# An antibody Fv against a Rhizorhabdus monooxygenase

The binder covers a patch of strands, helices and loops on an antibiotic biosynthesis monooxygenase from Rhizorhabdus. The surface mixes hydrophobic side chains with charged and polar ones.

Target sequence: MVYVVAELSVRPGTEAEFEAVAAELMQEVRAREPEVQLYQFTKIRGRDGVYRVIERYASEAALEKHMAEPHLRAAMEKMGPLLAARPQLEKCDPVGVA

Starting Fv: VH: EVQLVESGGGLVQPGRSLRLSCTTSGFTFSDTELSWFRQAPGKGLEWVGFIRLKVNGYTAEYAAFVKGRFTISRDDSRSIAYLQMTSLKPEDTAVYYCSRGSDNRPVEAYWGQGTLVTVSS VL: DILMTQTPLSLSVTPGQPASISCKSSQSVLEYYGLGALYWYLQKPGQSPQLLIYETSNRYSGVPERFSGSGSGTDFTLKIRRVEAEDVGVYYCMQDGQNSVTFGQGTKVEIK

Structure prediction before any mutation:
Amino acid sequence: MVYVVAELSVRPGTEAEFEAVAAELMQEVRAREPEVQLYQFTKIRGRDGVYRVIERYASEAALEKHMAEPHLRAAMEKMGPLLAARPQLEKCDPVGVA
Amino acid sequence: EVQLVESGGGLVQPGRSLRLSCTTSGFTFSDTELSWFRQAPGKGLEWVGFIRLKVNGYTAEYAAFVKGRFTISRDDSRSIAYLQMTSLKPEDTAVYYCSRGSDNRPVEAYWGQGTLVTVSS
Amino acid sequence: DILMTQTPLSLSVTPGQPASISCKSSQSVLEYYGLGALYWYLQKPGQSPQLLIYETSNRYSGVPERFSGSGSGTDFTLKIRRVEAEDVGVYYCMQDGQNSVTFGQGTKVEIK
Repeated sequence: MVYVVAELSVRPGTEAEFEAVAAELMQEVRAREPEVQLYQFTKIRGRDGVYRVIERYASEAALEKHMAEPHLRAAMEKMGPLLAARPQLEKCDPVGVA
Repeated sequence: EVQLVESGGGLVQPGRSLRLSCTTSGFTFSDTELSWFRQAPGKGLEWVGFIRLKVNGYTAEYAAFVKGRFTISRDDSRSIAYLQMTSLKPEDTAVYYCSRGSDNRPVEAYWGQGTLVTVSS
Repeated sequence: DILMTQTPLSLSVTPGQPASISCKSSQSVLEYYGLGALYWYLQKPGQSPQLLIYETSNRYSGVPERFSGSGSGTDFTLKIRRVEAEDVGVYYCMQDGQNSVTFGQGTKVEIK
């Protein structure tokens, strides 16, 4: 079981467009990727335009498969122009039982 | 006109410290990720690190070979980025470049002319 | 860190002829929250680097159509359809995924 926590920041004025792409992506992941156990974009309170993405995968293989999905690639093509800075990504192991 | 101008390079002895500055103009500095790169004489490009925005808490990422010795910082009120180098080695001899992302991607498209750092006895 | 290996390291080209540069990564260059994973830069003699190709195949603003990029996974290629004298310099591939930036060793292109 692998967790990923990402922080994304978007260009001012692009928040609604980014959130629409994120909503569509979350829907596709939940519908098509059963080994992705948690996949949620969240807004950071008090930091406009900054998002935390909280993800959980059944295995490293599930994470790698997710990164290759066509619907993820399509979403990333739409998100790329909206980003203000390179995302910060961290892979994390669970503490305790899965 | 977008400008980035590196300064603070020069001859320095091994083990000493040096701070480079990247003075910028012609764009909204506070909305832009800033990066440092280097190139040893006759060698290829190397990434040193980059620093994110205030809204990201000014988080920075560094190449493995410089992590722990170099620190990137920025002063948004003055539109200046810095590279603080400590414990300098002869292998750090290079032209140092600062750069910023393109107008629509955080990928380096605007570069300064570079400043030479020579680390030698 | 992802190791980027370029071949050839040096290339002499007759003007008007094509040139092809390979970049191979030690692991798959997979975009996540995209930033496009693979880029190409040109450094002309005495100049700072200039961006040619972003996200594998997209020409940056002002880059001539004779430049094209392609590839996926671990194998990427920059092609110059008809080399001109102004194309002389060192070409670098670069990846910026996963909080890390790495370059290939560079390919020096000369006119013969």

All structures and outcomes here are computed, not measured. Binder residues are marked HC (heavy chain) or LC (light chain), and unmarked residues belong to the target. Numbering runs sequentially along each chain, without an antibody scheme.

The starting design, our first lead, meets the loop around Arg86 with both chains, while LC CDR1 reaches strand residues such as Glu55 and helix residues such as Met67.

## Trial 1: HC N56W + LC L30Y + LC G34Y

These changes render the binder far less sticky in the prediction. In the current lead, HC Asn56 hydrogen-bonds to Glu7 and Ser9, LC Leu30 rests against Met67, and LC Gly34 grazes Met76. The added aromatic bulk may not fit, but the variant has no reliable pose to inspect.

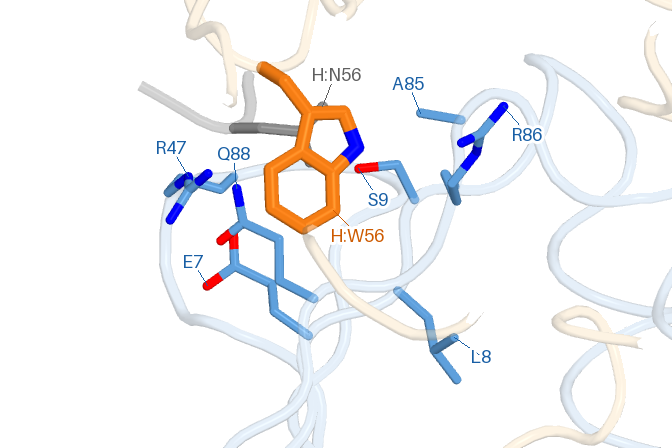
HC N56W near target Glu7, Ser9 and Arg47, with old side chains gray, new ones orange and target residues blue. Only one of the repeated predictions is pictured each time, with dashes for its possible hydrogen bonds; the text counts only contacts that most of the models share.

## Trial 2: LC Y32I + LC Y33F

Adding this pair should make binding weaker. LC Tyr32 hydrogen-bonds to Glu55, Tyr57 and His66, and LC Tyr33 to Tyr39 and Glu55. Their replacements make only nonpolar contacts, plausibly leaving these polar target groups short of partners.

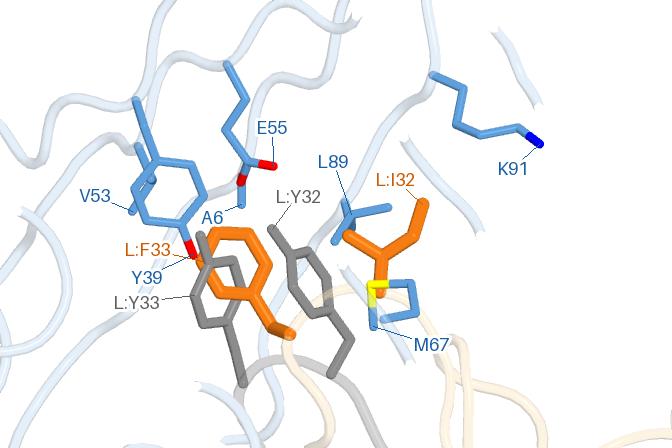
LC Y32I + LC Y33F with target Tyr39, Glu55 and Met67.

## Trial 3: HC S102E + HC V107S

Against the current lead, predicted binding is weaker. Neither new side chain holds a steady contact, and of the originals only HC Val107 brushes Arg86. The effect may be indirect: HC Arg52 loses its hydrogen bond to the Pro87 backbone, and HC Pro106 leaves Ala85.

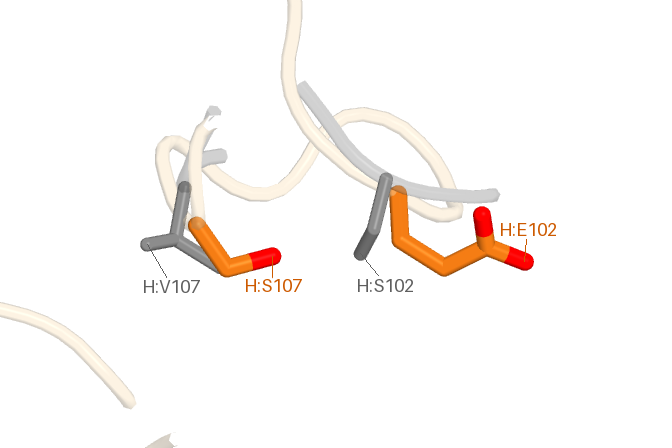
HC S102E + HC V107S, with the old binder overlaid on the new pose and no target residue close enough to draw.

## Trial 4: HC R52Y + LC Y32T + LC L35Q

This combination is predicted to be affinity-reducing. HC Tyr52 keeps the arginine's hydrogen bond to the Pro87 backbone but not to that of Arg86. LC Thr32 seems too short to reach the tyrosine's polar partners. New hydrogen bonds, including one from LC Gln35 to the Gly80 backbone, apparently cannot compensate.

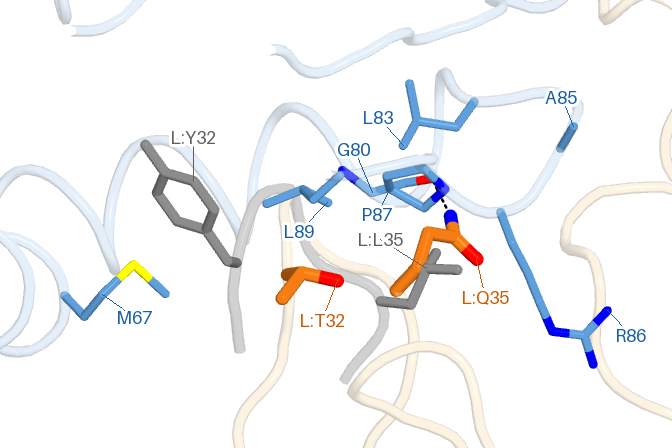
LC Y32T + LC L35Q with target Met67, Gly80 and Pro87.

## Trial 5: HC R52Y + LC L35W

Edited this way, the binder is expected to bind less strongly. Both aromatics lie against the Arg86 loop, but HC Arg52's hydrogen bonds to its backbone vanish, and LC Tyr32 loses Glu55. Packing seems a poor substitute for those bonds.

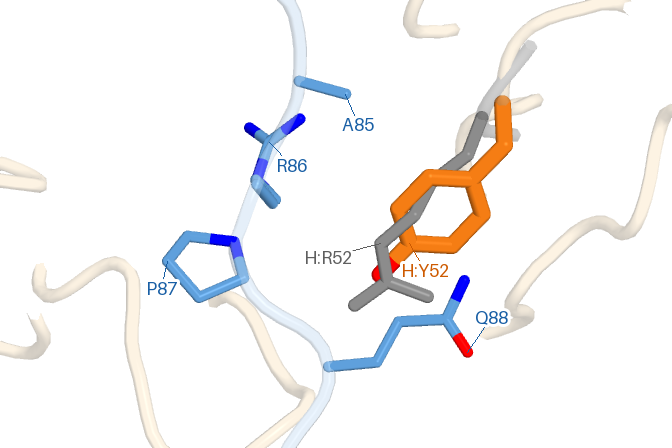
HC R52Y beside target Ala85, Arg86, Pro87 and Gln88.

## Trial 6: HC E33I + HC R52K

The model makes this binder far less sticky. Isoleucine only touches Ala85, forfeiting HC Glu33's salt bridge and backbone hydrogen bond with Arg86. HC Lys52 keeps the arginine's charge but turns from the loop backbone to Glu7 and Gln88. HC Phe50 also leaves Arg86, so a loosened grip on this residue is a likely cause.

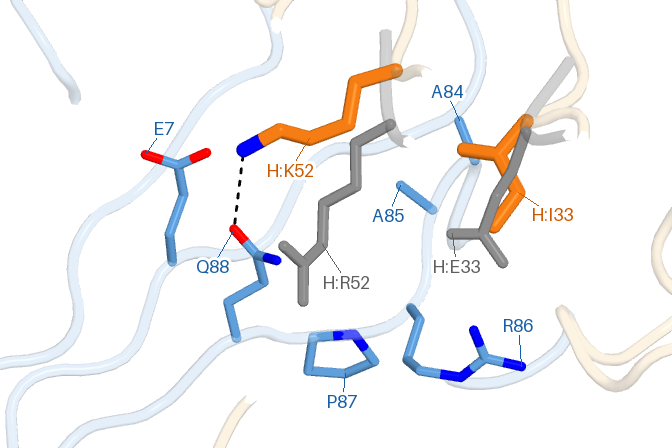
HC E33I + HC R52K with target Glu7, Ala85, Arg86 and Gln88.

## Trial 7: HC N56Y + HC P106I + LC Y33F

Adding these changes should make binding much weaker. They disturb HC Asn56's bonds to Glu7 and Ser9, HC Pro106's hold on Ala85 and Arg86, and LC Tyr33's hydroxyl. No dependable pose emerges, so the cause stays open.

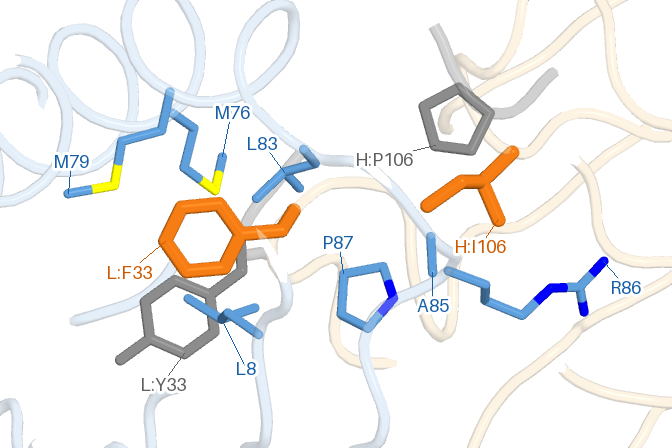
HC P106I + LC Y33F with target Leu8, Ala85 and Arg86.

## Trial 8: HC S35P + LC Y32F

Compared with the current lead, modelled binding is far weaker. Phenylalanine lacks the hydroxyl that LC Tyr32 offers Glu55, Tyr57 and His66. HC Ser35 only skims Arg86, but proline could distort the antibody's backbone. The pose is too uncertain to separate these explanations.

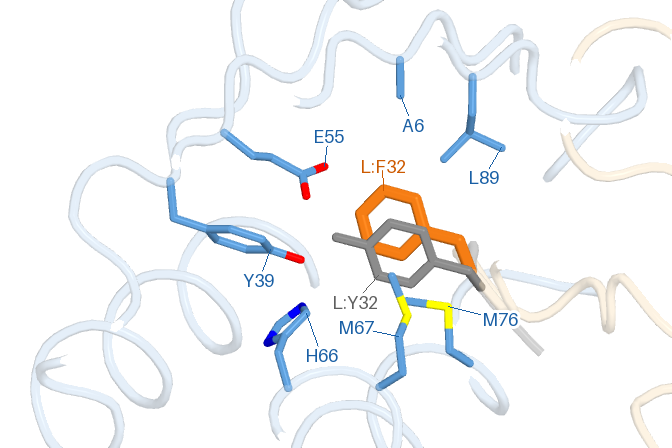
LC Y32F with target Glu55, His66 and Met67.

## Trial 9: HC V55R + HC S102W + LC N99I

The computed verdict on this set is affinity-reducing. HC Val55 lies against Val50 and hydrogen-bonds through its backbone to Arg47, whereas arginine reaches to Val10 and Pro12, perhaps a poorer anchorage. LC Ile99 meets Glu90, and HC Trp102 finds no steady partner.

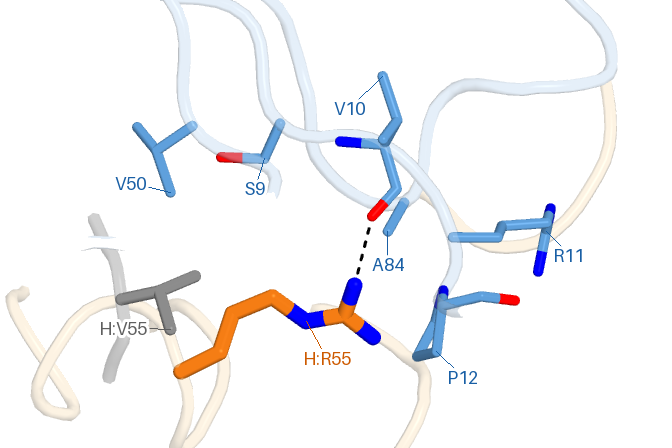
HC V55R with target Val10, Pro12 and Val50.

## Trial 10: LC Y33F + LC N58K

With these changes, the binder is predicted to bind less strongly. LC Phe33 still sits against Leu8 and Phe41 but cannot hydrogen-bond to Tyr39 or Glu55, and LC Tyr32 loses His66. A new salt bridge from LC Lys58 to Glu77 seems insufficient repayment.

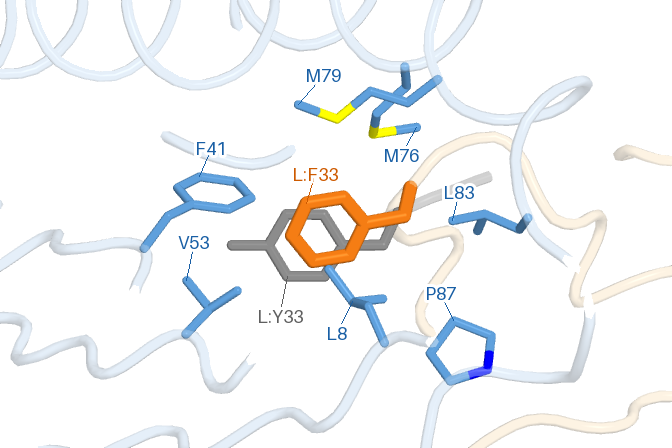
LC Y33F among target Leu8, Phe41, Val53 and Met79.

## Trial 11: HC V107Q + LC Y33M

This pair leaves the modelled binder less sticky. HC Gln107 gains a hydrogen bond to Arg86, and LC Met33 nestles among Leu8, Met76, Met79 and Leu83. Yet the bonds to Tyr39 and Glu55 are gone again, suggesting that hydrophobic fit alone is not enough here.

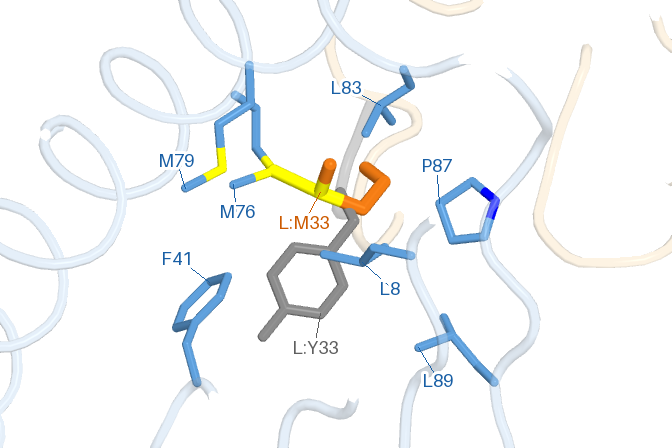
LC Y33M among target Leu8, Met76, Met79 and Leu83.

## Trial 12: HC N104D + LC E31A

Adding these changes should make little difference to binding. HC position 104 only grazes Pro81 and its surroundings before and after, as LC position 31 does Met76. Such marginal contact probably explains why the altered charges are tolerated.

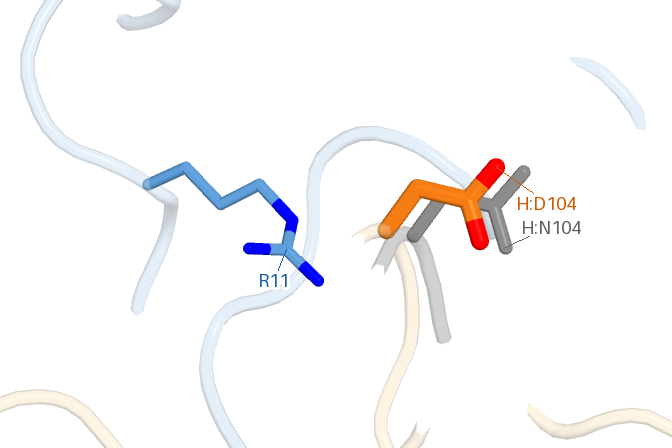
HC N104D near target Arg11.

## Trial 13: HC R105K + LC Y32I + LC M94V

Relative to the current lead, expected binding is weaker. LC Ile32 again keeps hydrophobic contacts but drops the tyrosine's hydrogen bonds, a likely cost, and LC Tyr33 loses its bond to Tyr39. HC position 105 shifts from Pro81 to Gly80, while LC position 94 has no steady contact either way.

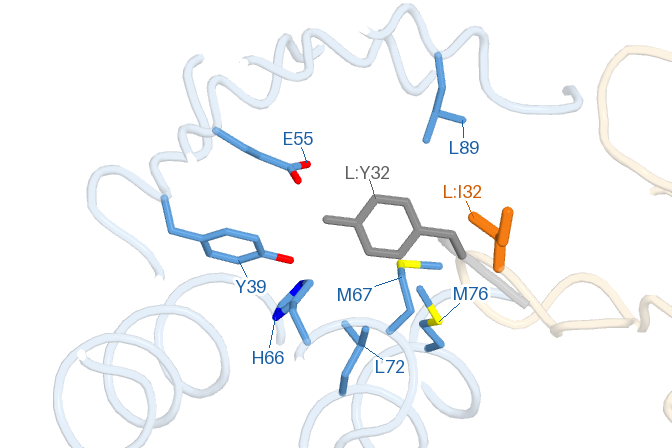
LC Y32I with target Glu55, His66, Met67 and Leu89.

## Trial 14: LC L35P + LC V101I

This pair is predicted to be affinity-enhancing. Where LC Leu35 touches Arg86 and Pro87, proline lies against the helix at Met76, Glu77 and Gly80. Its rigid ring may reposition CDR1, though LC Ile101, which brushes Arg86, could contribute too. LC Tyr33 gains contact with Pro87 and LC Asn99 bonds to that residue's backbone, while LC Tyr32 gives up His66 and Leu72. Both changes carry forward into the current lead.

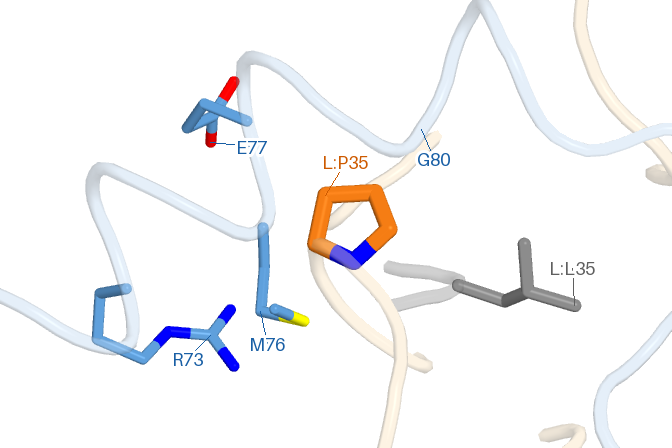
LC L35P with target Met76, Glu77 and Gly80, the old binder overlaid on the new pose.

## Trial 15: HC R105P + LC E31V + LC P35K

So edited, the current lead should bind less strongly. LC Lys35 trades the proline's helix contacts for Leu83, and HC Pro105 loses the arginine's contacts with Gly80 and Pro81. LC Val31 remains marginal. Retreat from this helix may explain the result.

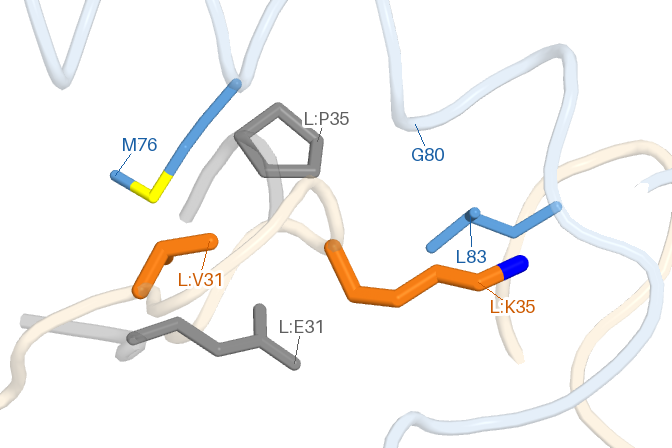
LC E31V + LC P35K with target Met76, Gly80 and Leu83, the old binder overlaid on the new pose.

## Trial 16: HC G57N + LC Y32K + LC G36A

These changes render the binder stickier in the prediction. In the current lead, LC Tyr32 hydrogen-bonds only to Glu55. Lysine forms a salt bridge there and restores bonds to Tyr57 and His66, while still touching Val4, Met67 and Leu89. Unlike isoleucine, threonine or phenylalanine, it combines long reach with a polar tip.

That is a plausible explanation, although the lysine is never tested alone. HC Asn57 just brushes Arg47, LC Ala36 has no steady contact, and HC Asn56 loses its bond to Glu7. All three changes are kept.

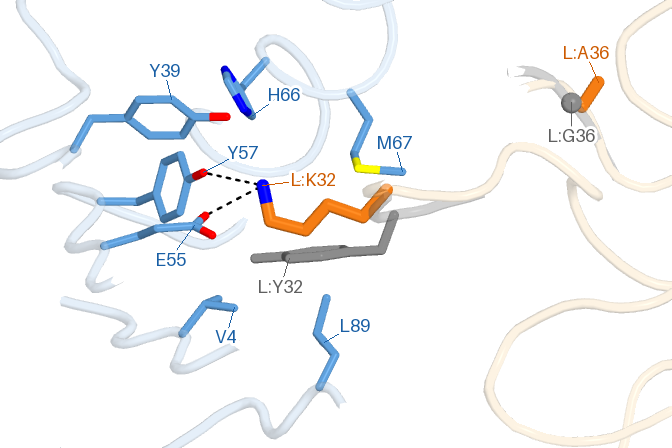
LC Y32K + LC G36A with target Glu55, Tyr57, His66 and Met67.

## The final design

The best design carries HC G57N + LC Y32K + LC L35P + LC G36A + LC V101I. Its modelled interface is confident, and its predicted binding is far stronger than the starting design's.

Final Fv: VH: EVQLVESGGGLVQPGRSLRLSCTTSGFTFSDTELSWFRQAPGKGLEWVGFIRLKVNNYTAEYAAFVKGRFTISRDDSRSIAYLQMTSLKPEDTAVYYCSRGSDNRPVEAYWGQGTLVTVSS VL: DILMTQTPLSLSVTPGQPASISCKSSQSVLEKYGPAALYWYLQKPGQSPQLLIYETSNRYSGVPERFSGSGSGTDFTLKIRRVEAEDVGVYYCMQDGQNSITFGQGTKVEIK

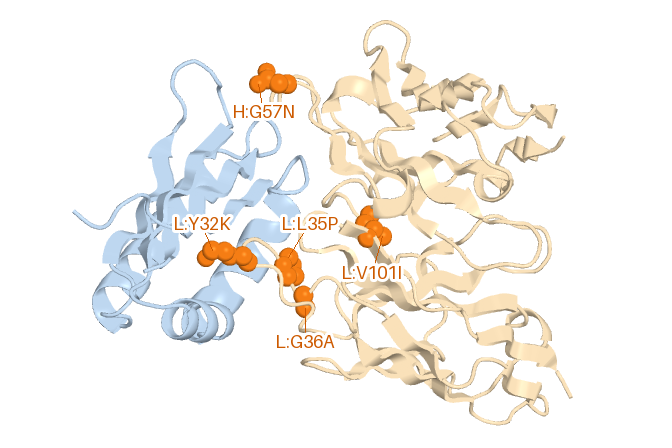
The final complex, with the target pale blue, the binder pale orange and side chains that differ from the start as orange spheres.

## What this target wants

Around Arg86, the predictions favor acidic partners at HC Glu33, HC Glu108 and LC Asp96, aromatic packing from HC Phe50, and HC Arg52 bonding to the loop backbone. Nearby, they favor keeping the compact HC Val55 and HC Asn56.

Around Glu55, they favor long side chains that cross hydrophobic surface and end in a hydrogen-bond donor: lysine at LC 32 and tyrosine at LC 33. Proline at LC 35 appears to suit the helix near Gly80.

Since every change comes with others, these preferences are inferences. The predictions argue against nonpolar or short residues at LC 32, losing the hydroxyl at LC 33, replacing HC Glu33 or HC Arg52, and placing aromatics at HC 56. New contacts elsewhere do not appear to repay the loss of these polar anchors.